Redesigning a minibinder against a MarR-family transcriptional regulator

The target is a DNA-binding regulator of the MarR family from Burkholderiales, a bacterial protein that may be shown here as a single domain. MarR proteins typically control genes by binding DNA as dimers. The binder is a small helical protein of 84 residues. The sequences are as follows.

Target: MAETTNETQSRRSEYANYLTFKLDLLKAEMLGDANELYRREVGLDVRSLRLLRAICDNPGVTATGLREMTLVEKTAISKVLAELLALKLIRRSPHRSDARLLQLWPTPRGKKLRATSDVIGHALESSMLSVLTQAEQDHLNLLLDKLTDKLLANGGKPAARVKSP

Starting binder: SSYVEELMNMDPEVALEDMKFAAIVIKRELKRGDERFNGFVKSARSILLQYLKANPDAKKEIKKAVKEDDGDGDDEIIDYIFDV

Co-folded model of the target and the binder:
């Protein structure tokens, strides 16, 4: 098993050099630790916390608006919303102008949980990034922003913060 | 800006509640002894201690919240969290 793994790494797969593969691997490793810690200290995984945060920051958002701002898949959003509703971290109500649309609101319990979970996120991120100097962290952020800006300009759906037509 | 900077600029009551939770999580993770999260514990403790340096009057209340969590009475761990 270890020999097979080492032989694969020695052959230097061309896909291992792709940025997207490196990002997938890094994300998977970072999320594994984060999900375990959040689940045992907060009771939610990272994906559920991201949706709770988005609702706390944008009270009254619809499920469509939530999908656009969080980049979470549609089917996953339904599952997470059902969980947050069952835990009474959010509530929903008919839209004032169109009762067929449902608006999502944080509860006081949801707001408290979202706020207190921030320390876990920041401490975990600081720990994960500690292998990099501050200059390296700053440079990495600039490079990621540069790539993100190009990709959003080329074909990504603009967020609500983009200029009007 | 850093999370510590945000703590200094947010509603003081909210920041205090966040730091109470941080201290409780640090205690729980120290008791578990899971080596995977040693870096997390060190980082969370650093955030708490930076907050306390700027807000020394909060120490007693935060320590009280940690002692009241689950009622285990882990004085040695609690002393470690707040002593540098």
């Amino acid at each position: 098993m270890a020999e097979t793994t080492n032989e694969t790494q020695s052959r230097r797969s061309e896909y291992a050099n792709y940025l997207t593969f490196k990002l997938d691997l890094l994300k998977a490793e970072m999320l594994g630790d984060a999900n375990e810690l959040y689940r045992r200290e907060v009771g939610l995984d990272v994906r559920s916390l991201r949706l709770l945060r988005a609702i706390c920051d944008n009270p009254g958002v619809t499920a469509t608006g939530l999908r656009e701002m969080t980049l979470v898949e549609k089917t996953a959003i339904s599952k997470v919303l059902a969980e947050l509703l069952a835990l009474k971290l959010i509530r929903r109500s008919p839209h004032r102008s169109d009762a067929r649309l449902l608006q999502l609101w944080p509860t006081p319990r949801g707001k408290k949980l979202r706020a207190t979970s921030d320390v876990i996120g920041h401490a975990l991120e600081s720990s994960m990034l500690s292998v990099l100097t501050q200059a390296e962290q700053d440079h990495l952020n600039l490079l990621l922003d540069k790539l993100t800006d190009k990709l959003l300009a080329n074909g990504g759906k603009p967020a609500a913060r983009v200029k009007s037509p | 800006s850093s999370y510590v900077e945000e703590l200094m600029n947010m509603d003081p009551e909210v920041a205090l509640e966040d730091m109470k939770f941080a201290a409780i999580v640090i205690k729980r993770e120290l008791k578990r002894g899971d080596e995977r999260f040693n870096g997390f514990v060190k980082s969370a403790r650093s955030i708490l201690l930076q907050y306390l340096k700027a807000n020394p009057d909060a120490k007693k209340e935060i320590k009280k919240a940690v002692k009241e969590d689950d009622g285990d009475g882990d004085d040695e761990i609690i002393d470690y969290i707040f002593d540098v």

In the modelled complex, the binder laid its second and third helices against two stretches of target helix, one around Asp33 to Glu41 and the other around Ala115 to Ser127. Phe21 and Phe40 of the binder sat against nonpolar target residues, Phe21 near Val42, Val119 and Ile120, and Phe40 near Leu37, Ile120, Ala123 and Leu124. Around them ran a charged rim: the binder's Arg28 and Arg32 paired with the target's Glu41, its Glu29 and Asp34 with Arg40, and its Arg36 with Glu36. Tyr3, on the first helix, rested against Asp118, Val119 and His122.

Every structure and binding effect described here was computed, not measured, and any of them could be mistaken. Each mutant was compared with the reference, meaning the best design up to that point.

The first mutant combined arginine 28 to phenylalanine and glutamate 29 to glutamine. Carrying both changes, the binder was predicted to be far weaker than the reference, which stayed in place. Arg28 had paired with the target's Glu41, and Phe28 lay against Arg40 instead. Glu29 had bridged to Arg40 and touched Leu37, while Gln29 kept only a hydrogen bond to Glu41. The likely reason is lost charge pairing, though the two changes can't be separated.

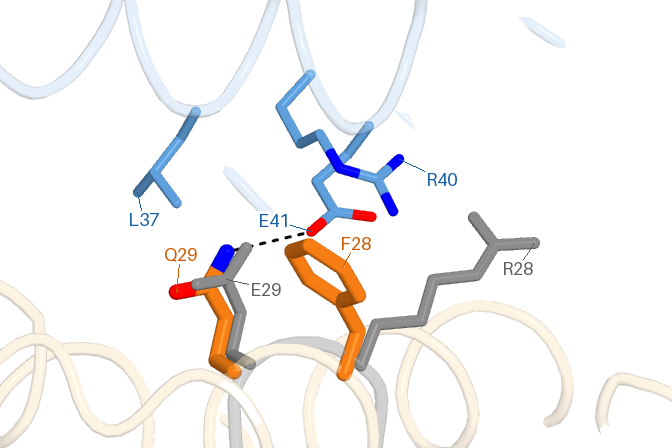
Glutamate 29 to glutamine and arginine 28 to phenylalanine, with the old side chains in gray, the new ones in orange and the target's Leu37, Arg40 and Glu41 in blue. Only one of the repeated predictions is pictured each time, with dashes for its possible hydrogen bonds; the text counts only contacts that most of the models share.

Next came glutamate 17 to aspartate, on helix 2, with alanine 54 to leucine, on helix 3. Versus the reference, this mutant was predicted to bind about equally well, and the reference stayed. Glu17 had only brushed the target's Thr116, whereas Asp17 formed a salt bridge with Lys112. Residue 54 had no steady contact with the target before or after. The new salt bridge may have added little because charged groups at a surface are already well served by water.

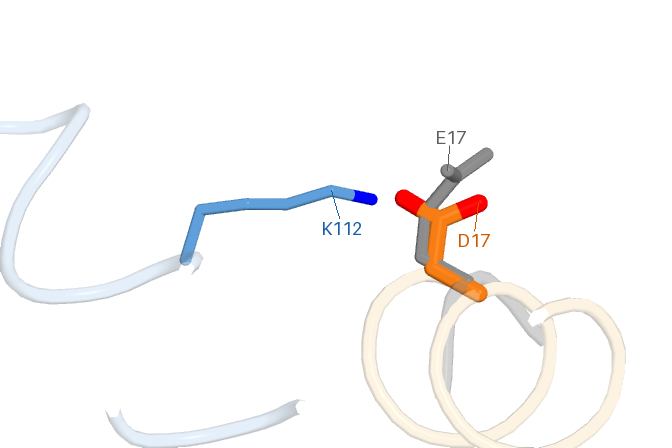
Glutamate 17 to aspartate, shown with the target's Lys112.

The third mutant paired glutamate 17 to asparagine with arginine 28 to tyrosine. When you put these two into the binder, the modelled affinity for the target fell a long way, so the reference was kept. Asn17 touched Thr116 as lightly as Glu17 had. Tyr28, however, made only slight contact with the target's Glu41, where Arg28 had held a salt bridge. A neutral ring can't replace a positive charge facing a glutamate, which may explain much of the drop.

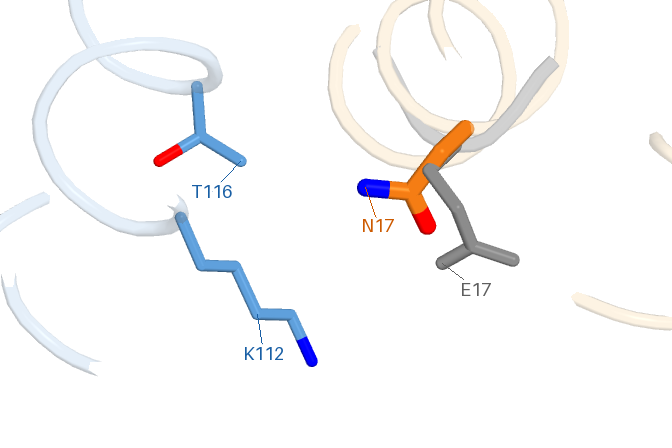
Glutamate 17 to asparagine, shown with the target's Lys112 and Thr116.

Then aspartate 18 to leucine, on helix 2, was tried together with isoleucine 78 to threonine, on helix 5. Carrying these changes, the binder was predicted to improve on the reference, and it became the new reference. Asp18 had made only glancing contact with the target's Ala115 and Thr116. Leu18 settled against both and against Val119 as well. Residue 78 had no steady contact in either version. A nonpolar side chain probably suits this patch better than a charged one, although the change at 78 was never tested apart from it.

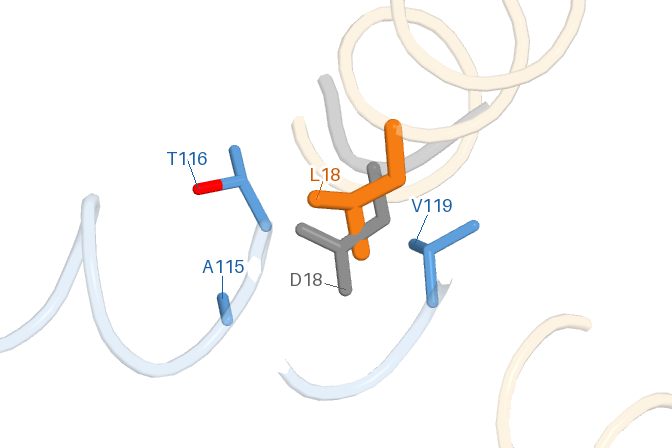
Aspartate 18 to leucine, shown with the target's Ala115, Thr116 and Val119.

Phenylalanine 21 to serine and glutamate 29 to histidine followed, both on helix 2. Versus the new reference, this mutant was predicted to bind far worse and was dropped. Phe21 had rested on the target's Thr116 and Ile120, and Ser21 only grazed Thr116. His29 gave up the salt bridge with Arg40 and the contact with Leu37 in exchange for a hydrogen bond to Glu41. Serine is too small and polar to fill the place of a phenylalanine, and that may have added to the loss of charge pairing at 29.

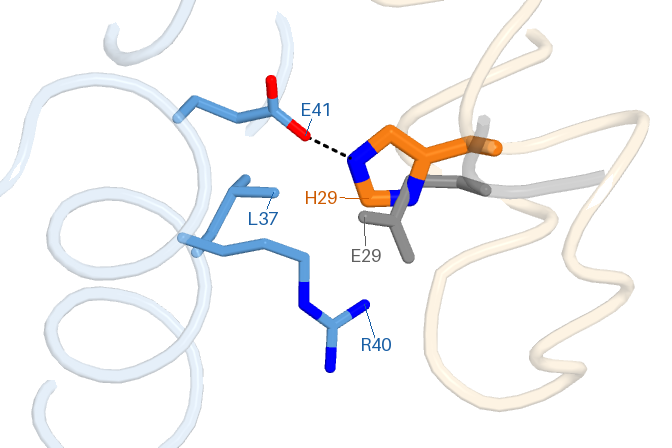
Glutamate 29 to histidine, shown with the target's Leu37, Arg40 and Glu41.

In the next mutant, arginine 36 became serine, in the loop after helix 2, and glycine 71 became aspartate, in a loop away from the target. When you put these into the binder, the predicted affinity held about level, and the reference did not change. Arg36 had bridged to the target's Asp33 and Glu36, and Ser36 kept only a faint contact with Asp33. Residue 71 touched nothing on the target. Arg36 also sat near the target's Arg40, so repulsion there may have offset some of what its salt bridges gave.

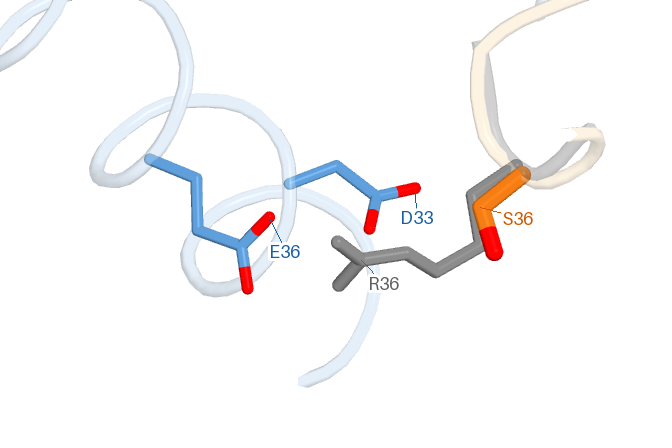
Arginine 36 to serine, shown with the target's Asp33 and Glu36.

Aspartate 34 to glutamine, in that same loop, was then combined with phenylalanine 40 to glutamine, on helix 3. Carrying the pair, the binder was computed to be much weaker than the reference and was set aside. Gln34 gained a hydrogen bond to the target's Arg40 and no longer placed a negative charge near Glu36. Gln40 still touched Leu37, Leu124 and Ser127, but it lost Ile120 and Ala123, along with the backbone hydrogen bond to Ser127. A polar side chain is a poor match for such a nonpolar site, which is the likelier source of the loss.

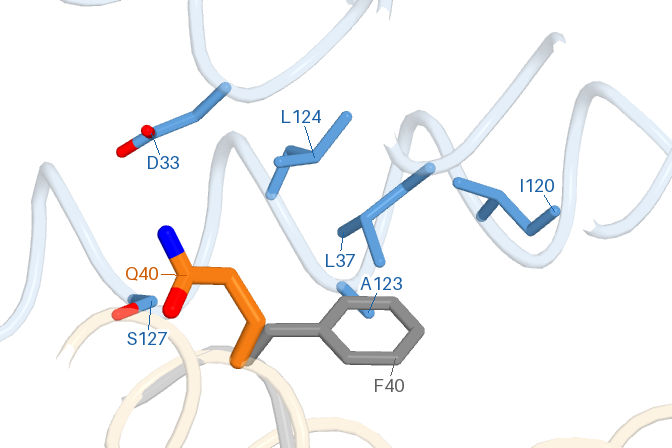
Phenylalanine 40 to glutamine, shown with the target's Asp33, Leu37, Ile120, Ala123, Leu124 and Ser127.

The next mutant carried glutamate 29 to tyrosine and glycine 39 to tyrosine, the second at the start of helix 3. Versus the reference, it was predicted to bind worse, and the reference remained. Tyr29 sat against the target's Glu41 and hydrogen-bonded to it, but the salt bridge with Arg40 and the contact with Leu37 were gone. Gly39 had offered a backbone hydrogen bond to Ser127, and Tyr39 had only slight contact with Ser127 and Ser130. Losing the negative charge opposite Arg40 may have hurt, as may the bulk added at 39.

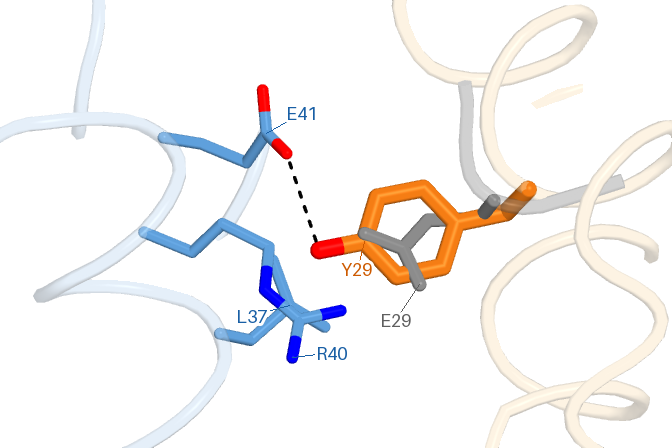
Glutamate 29 to tyrosine, shown with the target's Leu37, Arg40 and Glu41.

Leucine 16 to valine, on helix 2, and valine 41 to isoleucine, on helix 3, came next. When you put these two into the binder, the predicted affinity for the target rose, and this mutant became the reference. Neither residue had a steady contact with the target, before or after. The contacts therefore don't explain the gain. A subtle shift in how the binder's own helices fit together is possible, but nothing here shows it.

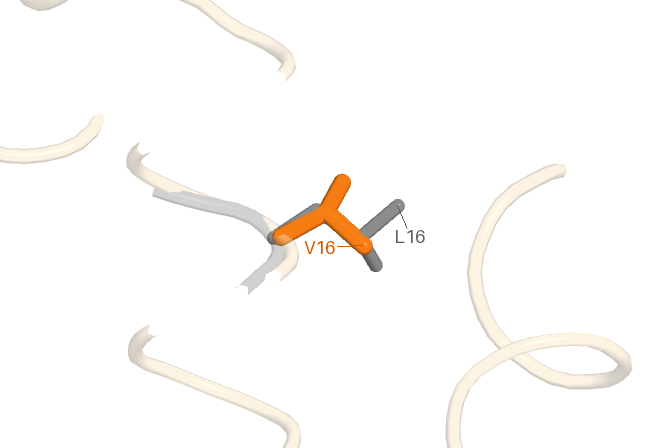
Leucine 16 to valine, with no target residue close enough to be drawn.

Aspartate 11 to glutamate and valine 84 to asparagine were both loop changes, the second at the very end of the chain. Carrying them, the binder was predicted to be about unchanged from the reference, which was kept. Neither position touched the target in either version, and aspartate to glutamate preserves the charge, so a flat result is unsurprising.

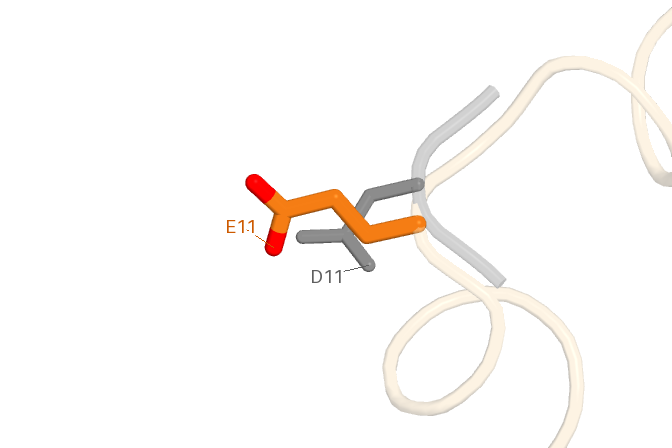
Aspartate 11 to glutamate, with no target residue close enough to be drawn.

Arginine 36 to lysine was then joined by isoleucine 47 to methionine, on helix 3. Versus the reference, the mutant was predicted to bind about equally well, and the reference stood. Lys36 kept the salt bridges with the target's Asp33 and Glu36, and Met47 kept the contacts with His122 and Ala123. Both changes preserved the character of the side chain, positive in one case and nonpolar in the other, which fits the level result.

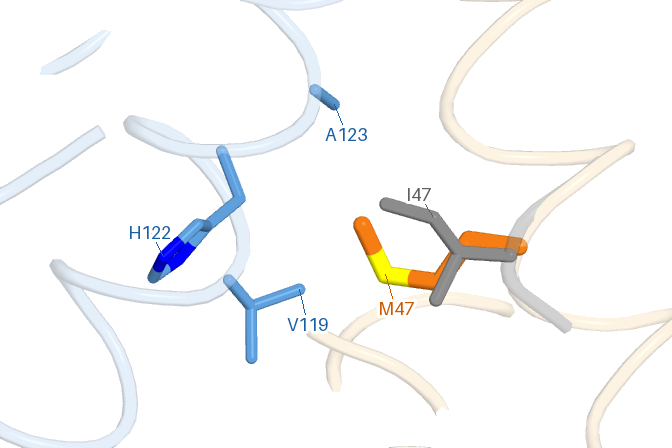
Isoleucine 47 to methionine, shown with the target's Val119, His122 and Ala123.

Tyrosine 3 to asparagine, on helix 1, was tested with phenylalanine 40 to isoleucine. When you put both into the binder, the modelled affinity dropped sharply, and the reference was retained. Asn3 formed a hydrogen bond to the target's His122 but lost Val119. Ile40 held on to Leu37, Ala123, Leu124 and the backbone hydrogen bond to Ser127, yet no longer reached Ile120. Isoleucine is nonpolar but smaller than phenylalanine, so size may matter at 40, though the loss of the tyrosine ring at 3 could share the blame.

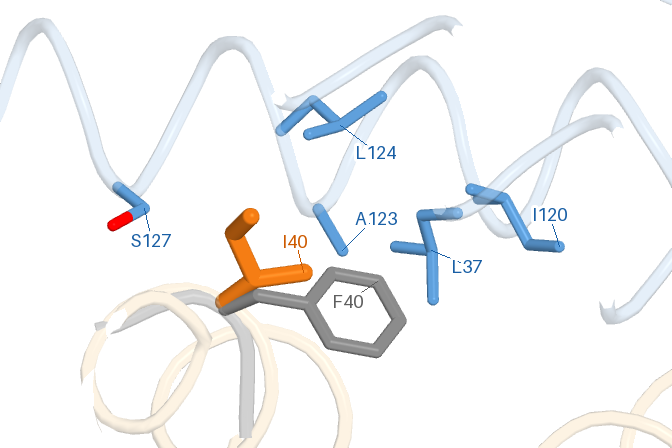
Phenylalanine 40 to isoleucine, shown with the target's Leu37, Ile120, Ala123, Leu124 and Ser127.

Arginine 28 to valine and glutamate 29 to lysine followed on helix 2. Carrying these, the binder was predicted to be far weaker than the reference and was not adopted. The model did not place this mutant reliably on the target, so its new contacts can't be read. In the reference, Arg28 bridged to the target's Glu41 and Glu29 to its Arg40. Valine removes the first charge and lysine reverses the second, which would set a positive charge near Arg40.

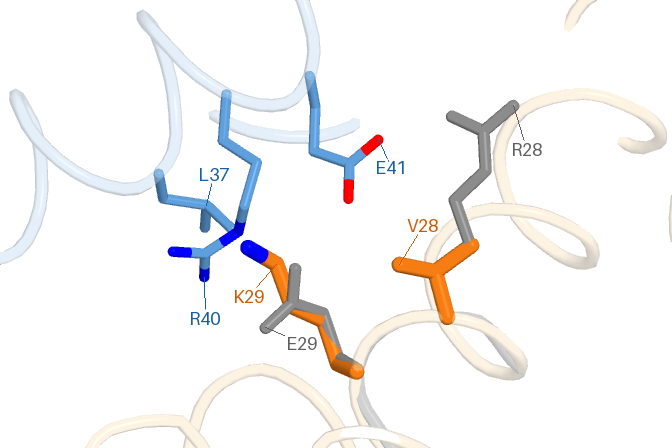
Glutamate 29 to lysine and arginine 28 to valine, laid onto the earlier design's pose, with the target's Leu37, Arg40 and Glu41.

Another mutant combined phenylalanine 21 to tyrosine with isoleucine 47 to leucine. Versus the reference, it was predicted to bind worse, so the reference stayed. Tyr21 gained a side-chain hydrogen bond to the backbone of Glu41 and kept Thr116 and Ile120, but lost Val119. Leu47 kept His122 and lost Ala123. One possible reason is that the added hydroxyl is an awkward fit in a mostly nonpolar spot, but the share due to residue 47 is unknown.

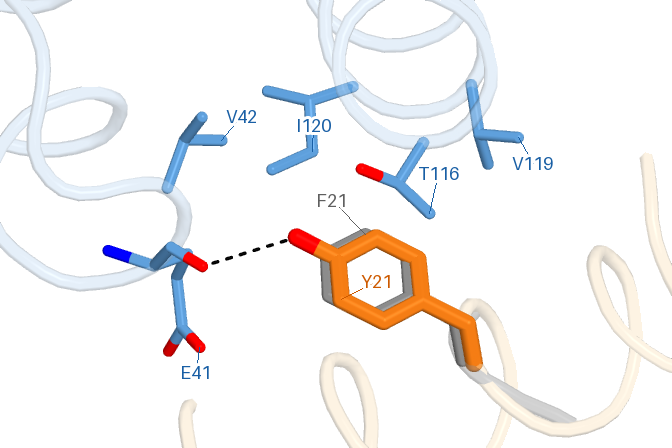
Phenylalanine 21 to tyrosine, shown with the target's Glu41, Val42, Thr116, Val119 and Ile120.

Glutamate 6 to threonine, on helix 1, was paired with phenylalanine 40 to glycine. When you put these into the binder, the predicted affinity fell heavily, and the reference held. Glu6 had only skimmed the target's His122, and Thr6 touched nothing steadily. Gly40 kept the backbone hydrogen bond to Ser127 but had no side chain to meet Leu37, Ile120, Ala123 and Leu124. Losing that whole nonpolar surface is the likeliest reason.

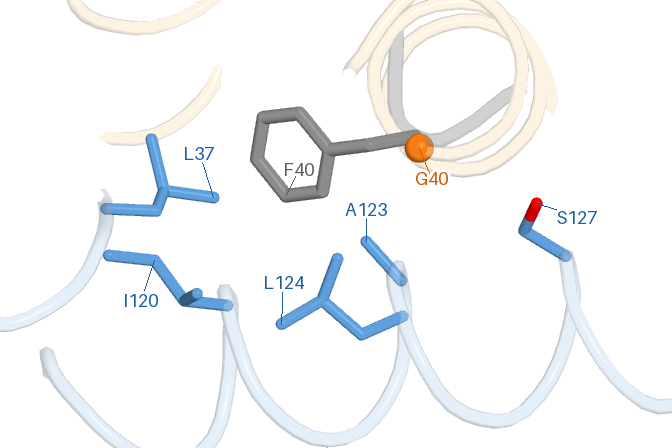
Phenylalanine 40 to glycine, shown with the target's Leu37, Ile120, Ala123, Leu124 and Ser127.

The overall best was therefore the mutant that added leucine 16 to valine and valine 41 to isoleucine to the earlier aspartate 18 to leucine and isoleucine 78 to threonine. It was predicted to bind far better than the starting design.

Final binder: SSYVEELMNMDPEVAVELMKFAAIVIKRELKRGDERFNGFIKSARSILLQYLKANPDAKKEIKKAVKEDDGDGDDEITDYIFDV

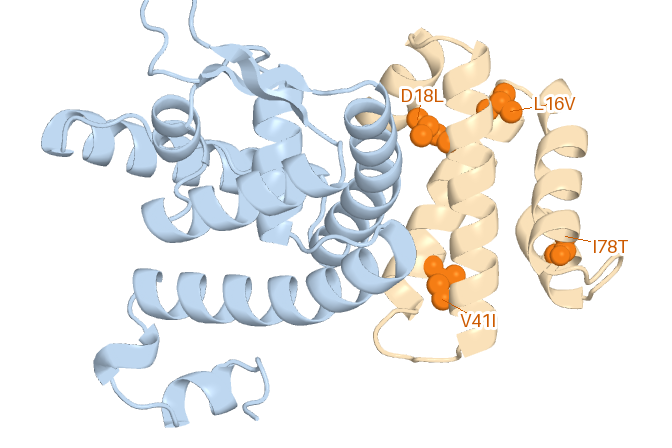
The whole final complex, with the target in pale blue, the binder in pale orange and the side chains that differ from the start as orange spheres.

What does this target seem to want from a binder? The predictions favor a nonpolar core with paired charges beside it. Position 40 carries much of the interface and favors a large aromatic side chain against Leu37, Ile120, Ala123 and Leu124. Glutamine, isoleucine and glycine there all came with large predicted losses, each alongside another change. The backbone hydrogen bond to Ser127 survived in two of those three mutants, so it does not seem to be enough by itself. Position 21 favors phenylalanine near Thr116, Val119 and Ile120; the mutants with serine and tyrosine were both predicted to be weaker. Position 18 appears to favor a nonpolar side chain such as leucine, though that gain arrived together with a change at 78.

On the charged side, the predictions favor a positive residue at 28 to face Glu41 and a negative one at 29 to face Arg40. Every mutant that altered either was predicted to be weaker, but always with a second change, so the cost of each is uncertain. Position 36 looks more forgiving, since both serine and lysine left predicted binding about level. Position 47 accepted methionine, while leucine appeared only in a weaker pair.

The things to avoid are polar or small side chains in the nonpolar core, and neutral or reversed charges opposite Glu41 and Arg40. A new hydrogen bond or salt bridge should not be taken as a gain in itself, because several mutants acquired one without any predicted improvement. Changes away from the interface deserve a test too, since one such pair was predicted to help for reasons the contacts don't reveal.